Editing a minibinder against a DUF5615 protein

Our starting design is a 79-residue helical minibinder that lays its helices and an extended loop against a DUF5615 domain-containing protein from a Sphingobacteriaceae bacterium. All structures and binding effects here are computed predictions, not experimental measurements.

The target reads: MKFLVDAQLTDLICEVLHKRNHDAIHVKQLPEGDATPDKTIIEVANAENRIVVTKDSDFYYSHIAKGKPNKLLLITTGNIKNNQLLSLLRAYIKFIEVLFRDHNFIELNANGIATRESLI

The starting binder reads: DEDEKIKEQLIKMLANMIDSYEKGFKLKKILNREELGNFKDTDKLAEEFVSVLRKARKAADGDREKLIESLKKLKKELQ

Predicted structure:
């Protein structure tokens, strides 16, 4: 699968995803880097068929309302250390992989993974 | 034992997925952290879950209603 990791998240997430043989890029790798507007993040992700990985609920509201981005992994773990986030991601990554084949939205929170059908 | 726990958890996860598909717009928890923490071999749980979903998708041939029907059948076979 292909991923685009938002600026607010550690780019170490890409290493976890690469270890699982996924194509993952961080927003800082884009021409505008961490200043890349949300609209551009969505355009790149949809054009390249990438799952957007973010903490920002604005992406969730746009996904629900407009179907943009087409696929979203929302991180709602709050203020946890990067090592704790990476550990949580490693614990759930295989389940996330298989769920994204049938779902367009997955939430990873401190209590586990959840999903829903897309409105669009 | 661990194999029986995996079977029981897999039945629960399939029930949650079926419920998610039938209820559509509500967020449905699939596997919580406490449940995952009960297993020594979480890789085996994941591989069994992957296996069941691959079988269901193959049987469904891209049809959502057939996917739900196949998940229900596979869940029943585990019981």

The binder's Met13, Leu31, Leu36, Leu45, Ala46 and Phe49 surround the target's Phe95. Its loop forms backbone hydrogen bonds with the target's Ile113, Thr115 and Glu117, and its third helix passes the target's Lys94, Arg101 and Asp102. We compare each mutant with the best design so far, the template.

We begin with glutamate in place of the binder's Tyr21, methionine in place of Asp43 and aspartate in place of Arg57. These edits are predicted to leave a far poorer binder, with no reliable pose. They remove salt bridges to the target's Lys94 and Asp102 and a ring packed against its His103. Any of these losses could matter.

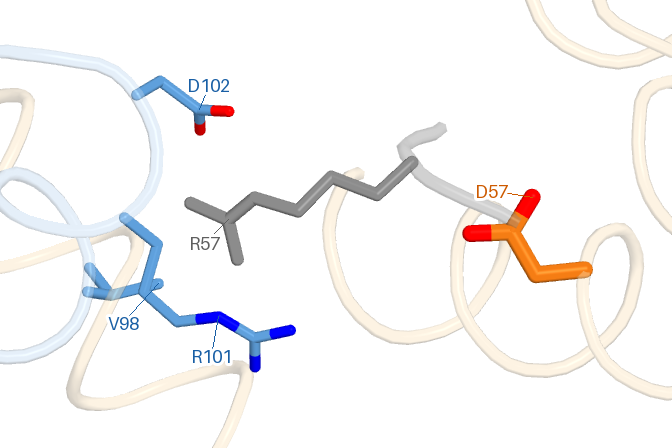
Aspartate in place of Arg57, overlaid on the template's pose near the target's Val98, Arg101 and Asp102, with the old side chain gray, the new orange and the target blue. In every panel, a dashed line is a polar contact in that particular model; the description keeps to bonds found in a majority of the models.

If we put tyrosine in place of Gly24, glutamate in place of Asp43 and tryptophan in place of Phe49, binding is likely to be much poorer. The mutant cannot be placed confidently. Gly24 bonds through its backbone to the target's Glu117, and Phe49 rests on the target's Phe95, Val98 and Leu99, so larger residues may crowd either spot.

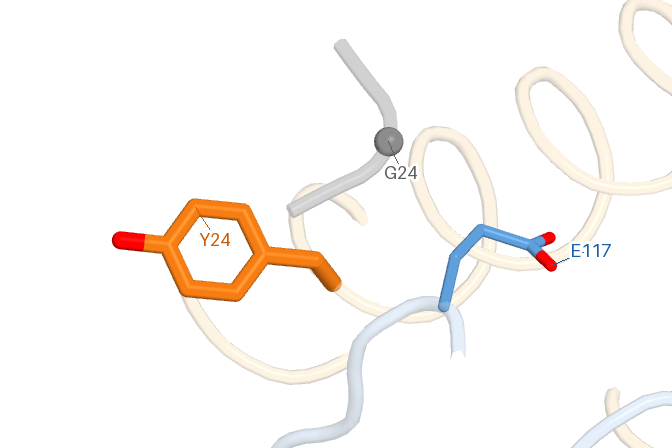
Tyrosine in place of Gly24, overlaid on the template's pose beside the target's Glu117.

Now take tyrosine in place of Gly24, isoleucine in place of Leu27, phenylalanine in place of Leu36 and tryptophan in place of Arg57. By the model's reckoning, this is a far weaker binder, and its position is uncertain. Arg57's salt bridge to the target's Asp102 is forfeited, but we cannot separate that from the other changes.

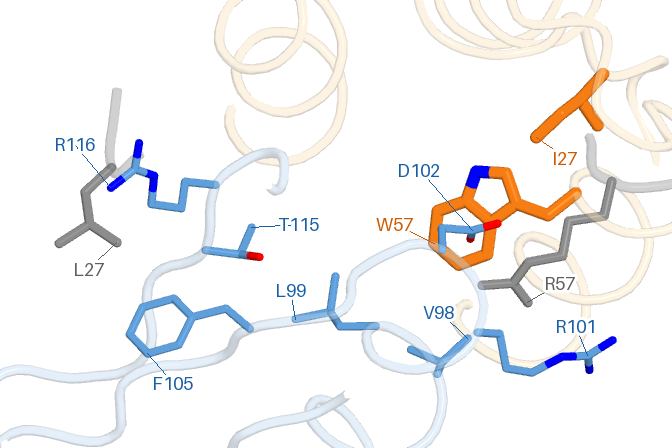
Isoleucine in place of Leu27 and tryptophan in place of Arg57, overlaid on the template's pose near the target's Asp102, Phe105 and Thr115.

Phenylalanine in place of Leu27, alone, is predicted to leave a poorer binder. The leucine nestles among the target's Phe105, Ala114, Thr115 and Arg116, whereas the mutant finds no dependable pose. A rigid ring may fit this spot less well than a smaller aliphatic chain.

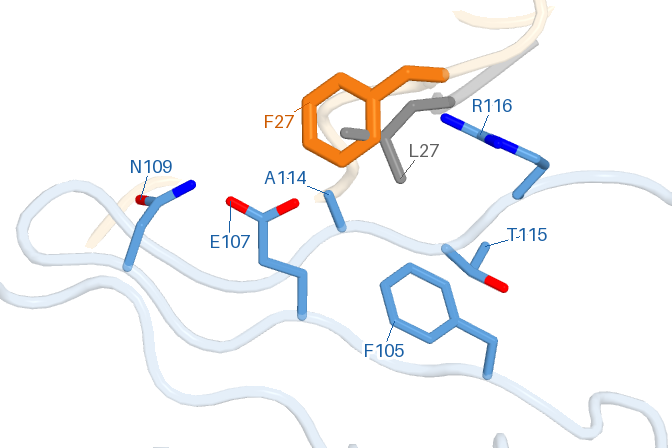
Phenylalanine in place of Leu27, with the target's Phe105, Ala114, Thr115 and Arg116.

With histidine in place of Gly24, tryptophan in place of Phe25 and glutamine in place of Asn32, binding is likely to be much poorer. No convincing complex emerges. The original residues make backbone hydrogen bonds to the target's Glu117, Arg116 and Tyr92, respectively, and bulkier ones may disturb the loop shape those bonds require.

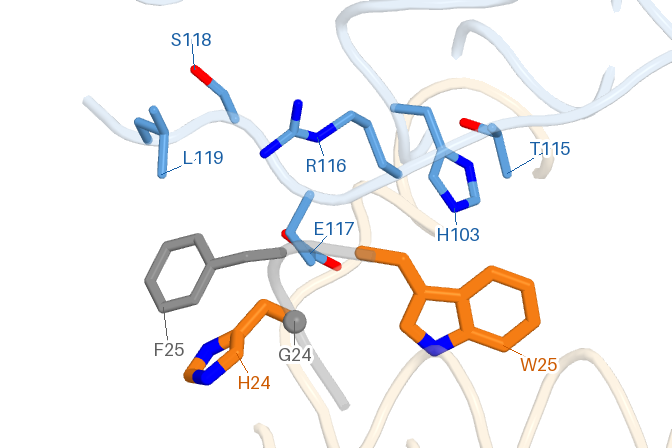
Histidine in place of Gly24 and tryptophan in place of Phe25, overlaid on the template's pose near the target's Arg116, Glu117 and Leu119.

Next come leucine in place of Lys26, glutamate in place of Arg33, isoleucine in place of Thr42 and tyrosine in place of Arg64. The model reckons this a weaker binder and leaves its placement unresolved. Lys26 and Thr42 only graze the target, so suspicion falls on losing Arg33's packing against the target's Leu88 and Asn111, or Arg64's salt bridge to its Glu117.

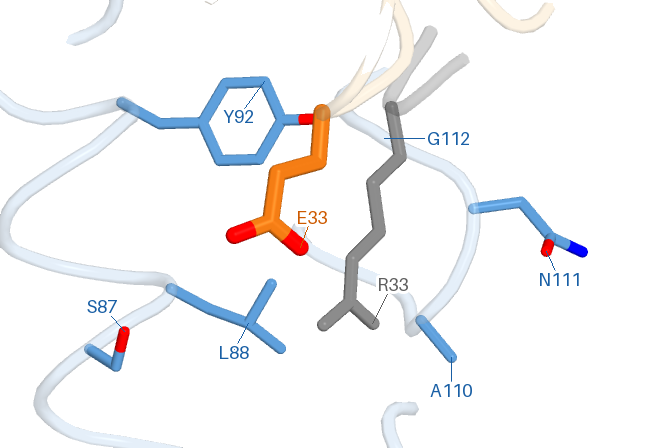
Glutamate in place of Arg33, with the target's Leu88, Tyr92 and Asn111.

Leucine in place of Lys26, glutamine in place of Arg57 and proline in place of Arg64 are predicted to leave a far poorer binder, without a trustworthy pose. The positive partners of the target's Asp102 and Glu117 both disappear, and proline may also strain the binder's fourth helix.

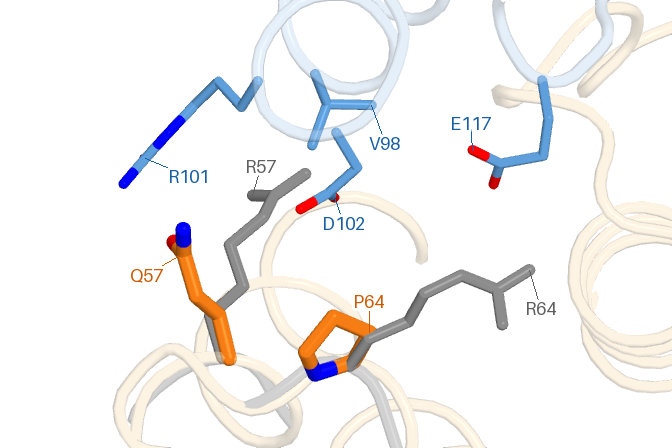
Glutamine in place of Arg57 and proline in place of Arg64, overlaid on the template's pose near the target's Asp102 and Glu117.

If we put proline in place of Lys26 and isoleucine in place of Leu31, binding is likely to be much better, and this becomes the template. Ile31 keeps the backbone bonds to the target's Tyr92 and Ile113 and the packing on its Phe95, though it stops packing on Tyr92. The binder's Ile30 now reaches Phe95 too, and its Tyr21 hydrogen-bonds to the target's Glu117. Pro26 scarcely meets the target. Perhaps these less flexible residues steady the loop, but neither is tested alone.

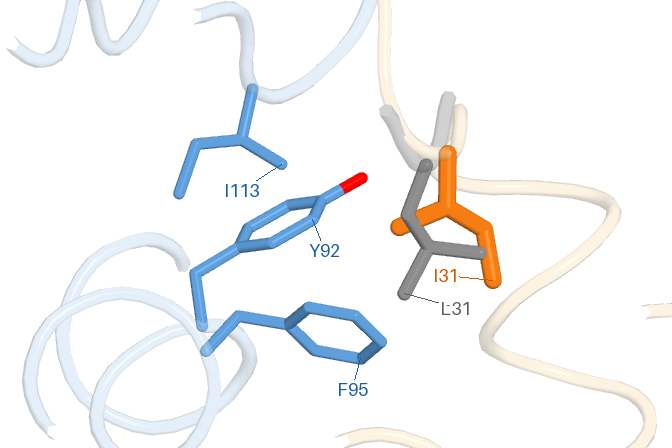
Isoleucine in place of Leu31, with the target's Tyr92, Phe95 and Ile113.

Consider phenylalanine in place of Leu27 with aspartate in place of Arg54. By the model's reckoning, this mutant binds more weakly than the template. Asp54 trades a salt bridge with the target's Asp102 for one with its Arg101. Residue 27 leaves the target's Ala114 for His103 and Thr115, and the binder's Lys28 loses its backbone bond to Thr115, suggesting a rearranged loop.

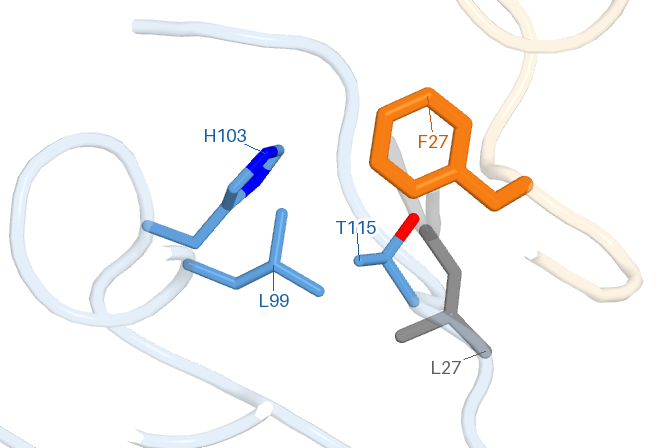
Phenylalanine in place of Leu27 near the target's Leu99, His103 and Thr115, with the template overlaid on the mutant's pose.

Phenylalanine in place of Leu27, by itself on this template, is predicted to leave a poorer binder. Where leucine packs on the target's Ala114, the ring merely brushes its Tyr60, Phe105, Glu107 and Thr115. The binder's Tyr21 also loses its hydrogen bond to the target's Glu117. The extra bulk apparently buys no useful packing.

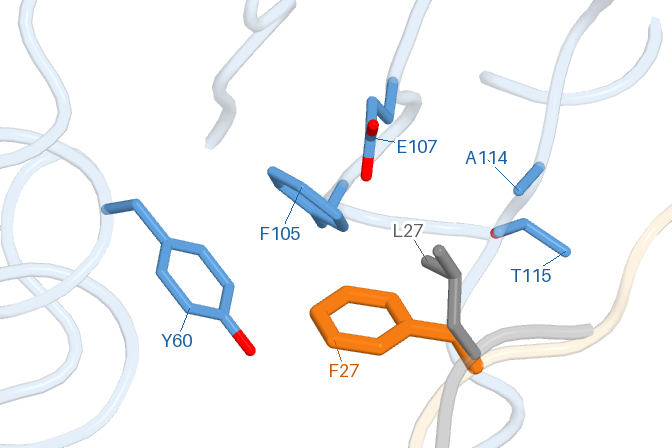
Phenylalanine in place of Leu27, with the target's Tyr60, Phe105, Ala114 and Thr115.

If aspartate in place of Arg54 is the only edit, binding is likely to be better, and we carry it forward. The salt bridge again switches from the target's Asp102 to its Arg101. The pose shifts, moving the binder's Tyr21 from the target's Glu117 to His103 and Leu119. An acid plausibly suits this position because Arg101 is close enough to repel an arginine. The earlier pair's predicted loss therefore probably came from Phe27.

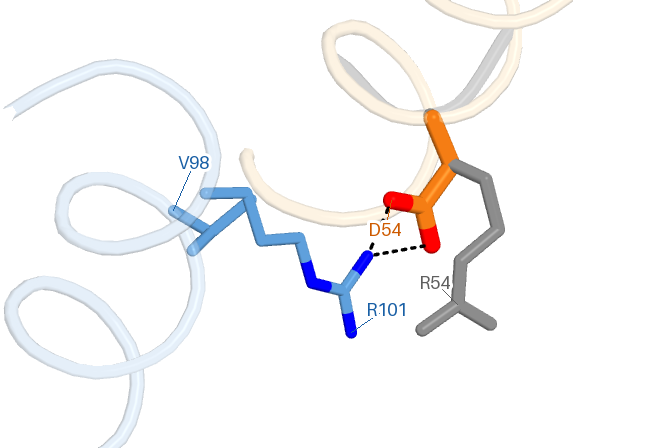
Aspartate in place of Arg54 near the target's Val98 and Arg101, with the earlier binder overlaid on the mutant's pose.

Now we have methionine in place of Gln9, valine in place of Ile30 and lysine in place of Arg64. The model reckons this a stronger binder, so it becomes the template. Met9 makes no lasting contact, Val30 keeps the target's Ile113 but lets go of Leu99, and Lys64 rests on the target's Leu119 as arginine did. These contacts do not explain the gain.

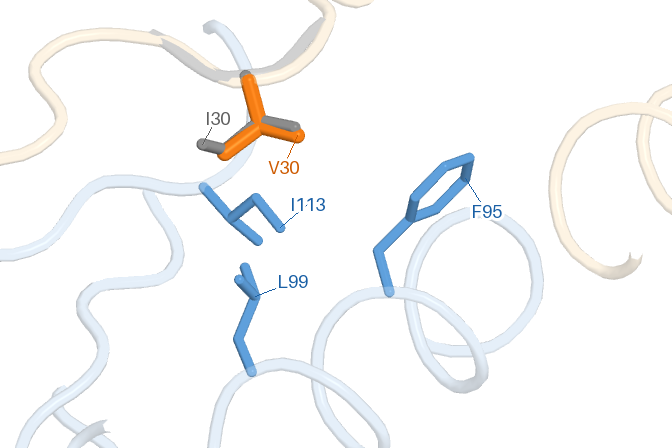
Valine in place of Ile30, with the target's Phe95, Leu99 and Ile113.

Methionine in place of Ser20, proline in place of Arg33, glycine in place of Val50 and isoleucine in place of Val52 are predicted to leave a better binder, and we keep them all. Met20 adds packing on the target's Thr115, Arg116 and Glu117. Pro33 retains only the target's Asn111, but opens a helix, where proline is often comfortable. Gly50 largely withdraws from the target's Val98, and Ile52 has no steady contact. As the pose shifts, the binder's Val30 gains packing on the target's Leu99 and a backbone bond to Ile113. The new contacts may outweigh the losses, though no single edit can be credited.

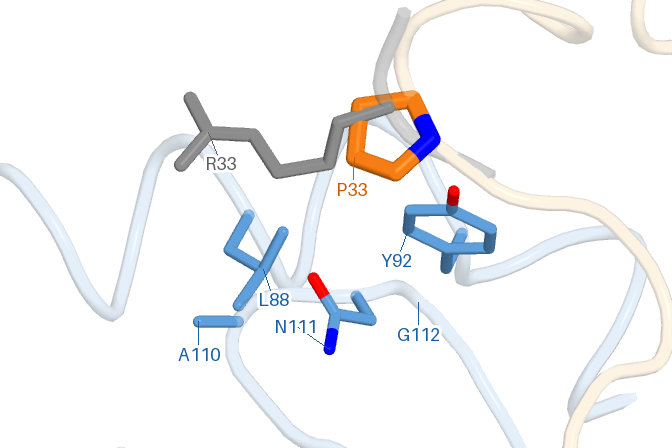
Proline in place of Arg33, with the target's Leu88, Tyr92 and Asn111.

With serine in place of Asp43, leucine in place of Glu47 and isoleucine in place of Leu53, binding is likely to be much poorer, and the pose becomes doubtful. In the template, Asp43 pairs with the target's Arg20, and Glu47 with its Lys94 and Arg101. Since Leu53 makes only glancing contact, stripping those acids from a positive patch is the likelier cause.

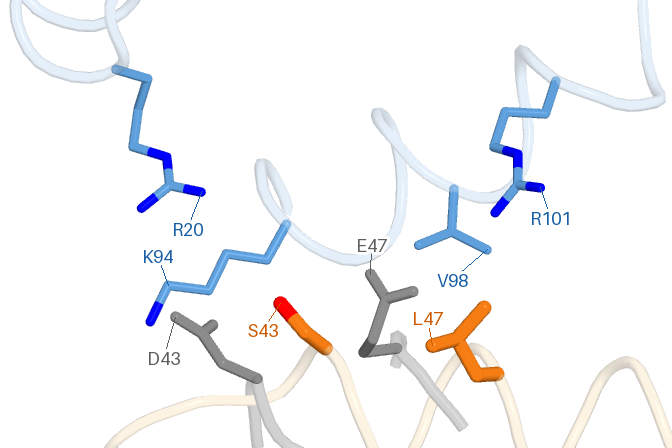
Serine in place of Asp43 and leucine in place of Glu47, with the target's Arg20, Lys94 and Arg101.

Take lysine in place of Met13, asparagine in place of Leu53 and tyrosine in place of Asp54. By the model's reckoning, this mutant is a far weaker binder, with no credible docking. A charge replaces a hydrophobic contact with the target's Phe95, and Asp54's salt bridge to the target's Arg101 goes. Either could be costly.

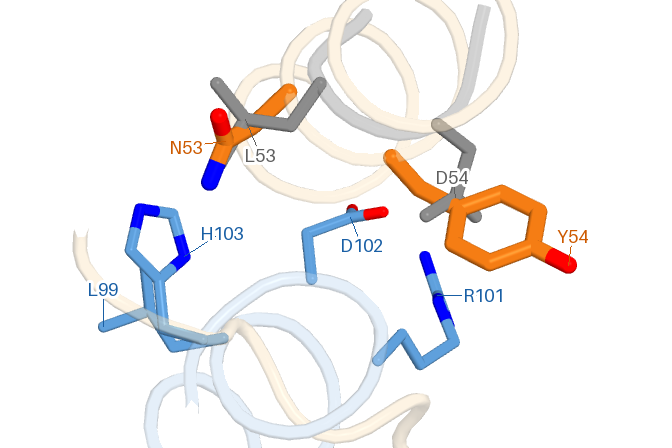
Asparagine in place of Leu53 and tyrosine in place of Asp54, overlaid on the template's pose near the target's Arg101, Asp102 and His103.

Valine in place of Gly50, arginine in place of Asp54 and arginine in place of Lys64 are predicted to leave a far poorer binder, whose position cannot be pinned down. All restore starting residues. Arg54 would put a positive charge back beside the target's Arg101, and valine may no longer fit the shifted pose.

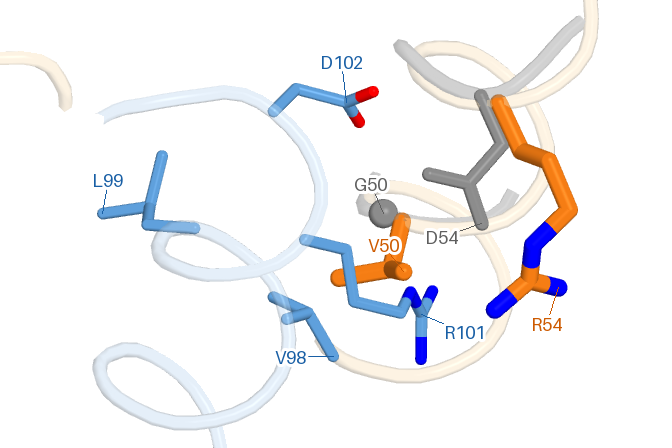
Valine in place of Gly50 and arginine in place of Asp54, overlaid on the template's pose near the target's Val98, Arg101 and Asp102.

If we put lysine in place of Glu22, phenylalanine in place of Leu27 and lysine in place of Arg57, binding is likely to be poorer. Lys22 stays clear of the target, while Lys57 keeps the salt bridge to the target's Asp102 but loses packing on its Leu119. Phe27 abandons the target's Thr115 for Tyr60 and Phe105, and the binder's Lys28 takes over the backbone bond. Given its earlier showings, the ring probably contributes to the loss.

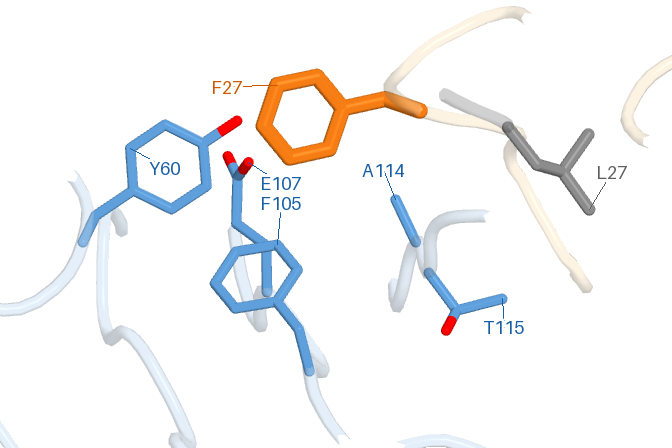
Phenylalanine in place of Leu27, with the target's Tyr60, Phe105 and Thr115.

The best design overall carries Met9, Met20, Pro26, Val30, Ile31, Pro33, Gly50, Ile52, Asp54 and Lys64. It is predicted to bind far better than the start, through a confidently modelled interface.

Its sequence is: DEDEKIKEMLIKMLANMIDMYEKGFPLKKVINPEELGNFKDTDKLAEEFGSILDKARKAADGDKEKLIESLKKLKKELQ

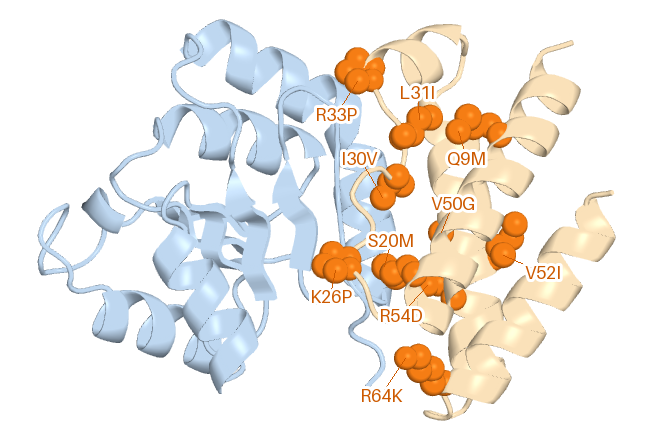
The final complex, with the target pale blue, the binder pale orange and side chains that differ from the start as orange spheres.

What does this target want? The predictions favor a hydrophobic cover for its Phe95, supplied by the binder's Met13, Ile31, Leu36, Leu45 and Ala46. They favor a loop with aliphatic side chains at 27, 30 and 31, whose backbone bonds to the target's Thr115, Ile113 and Tyr92, possibly steadied by proline at 26. Beside it, the binder's Met20 and Tyr21 pack on the target's Glu117, and Tyr21 hydrogen-bonds to its His103.

They also favor matched charges: acids at binder positions 43, 47 and 54 for the target's Arg20, Lys94 and Arg101, and bases at 57 and 64 for its Asp102 and Glu117. The clearest lessons, because they come from single edits, are to prefer aspartate over arginine at 54 and to avoid phenylalanine at 27. More tentatively, since the evidence comes from combined edits, the predictions argue against enlarging the binder's Gly24, charging position 13 or removing the acids and bases that pair with the target.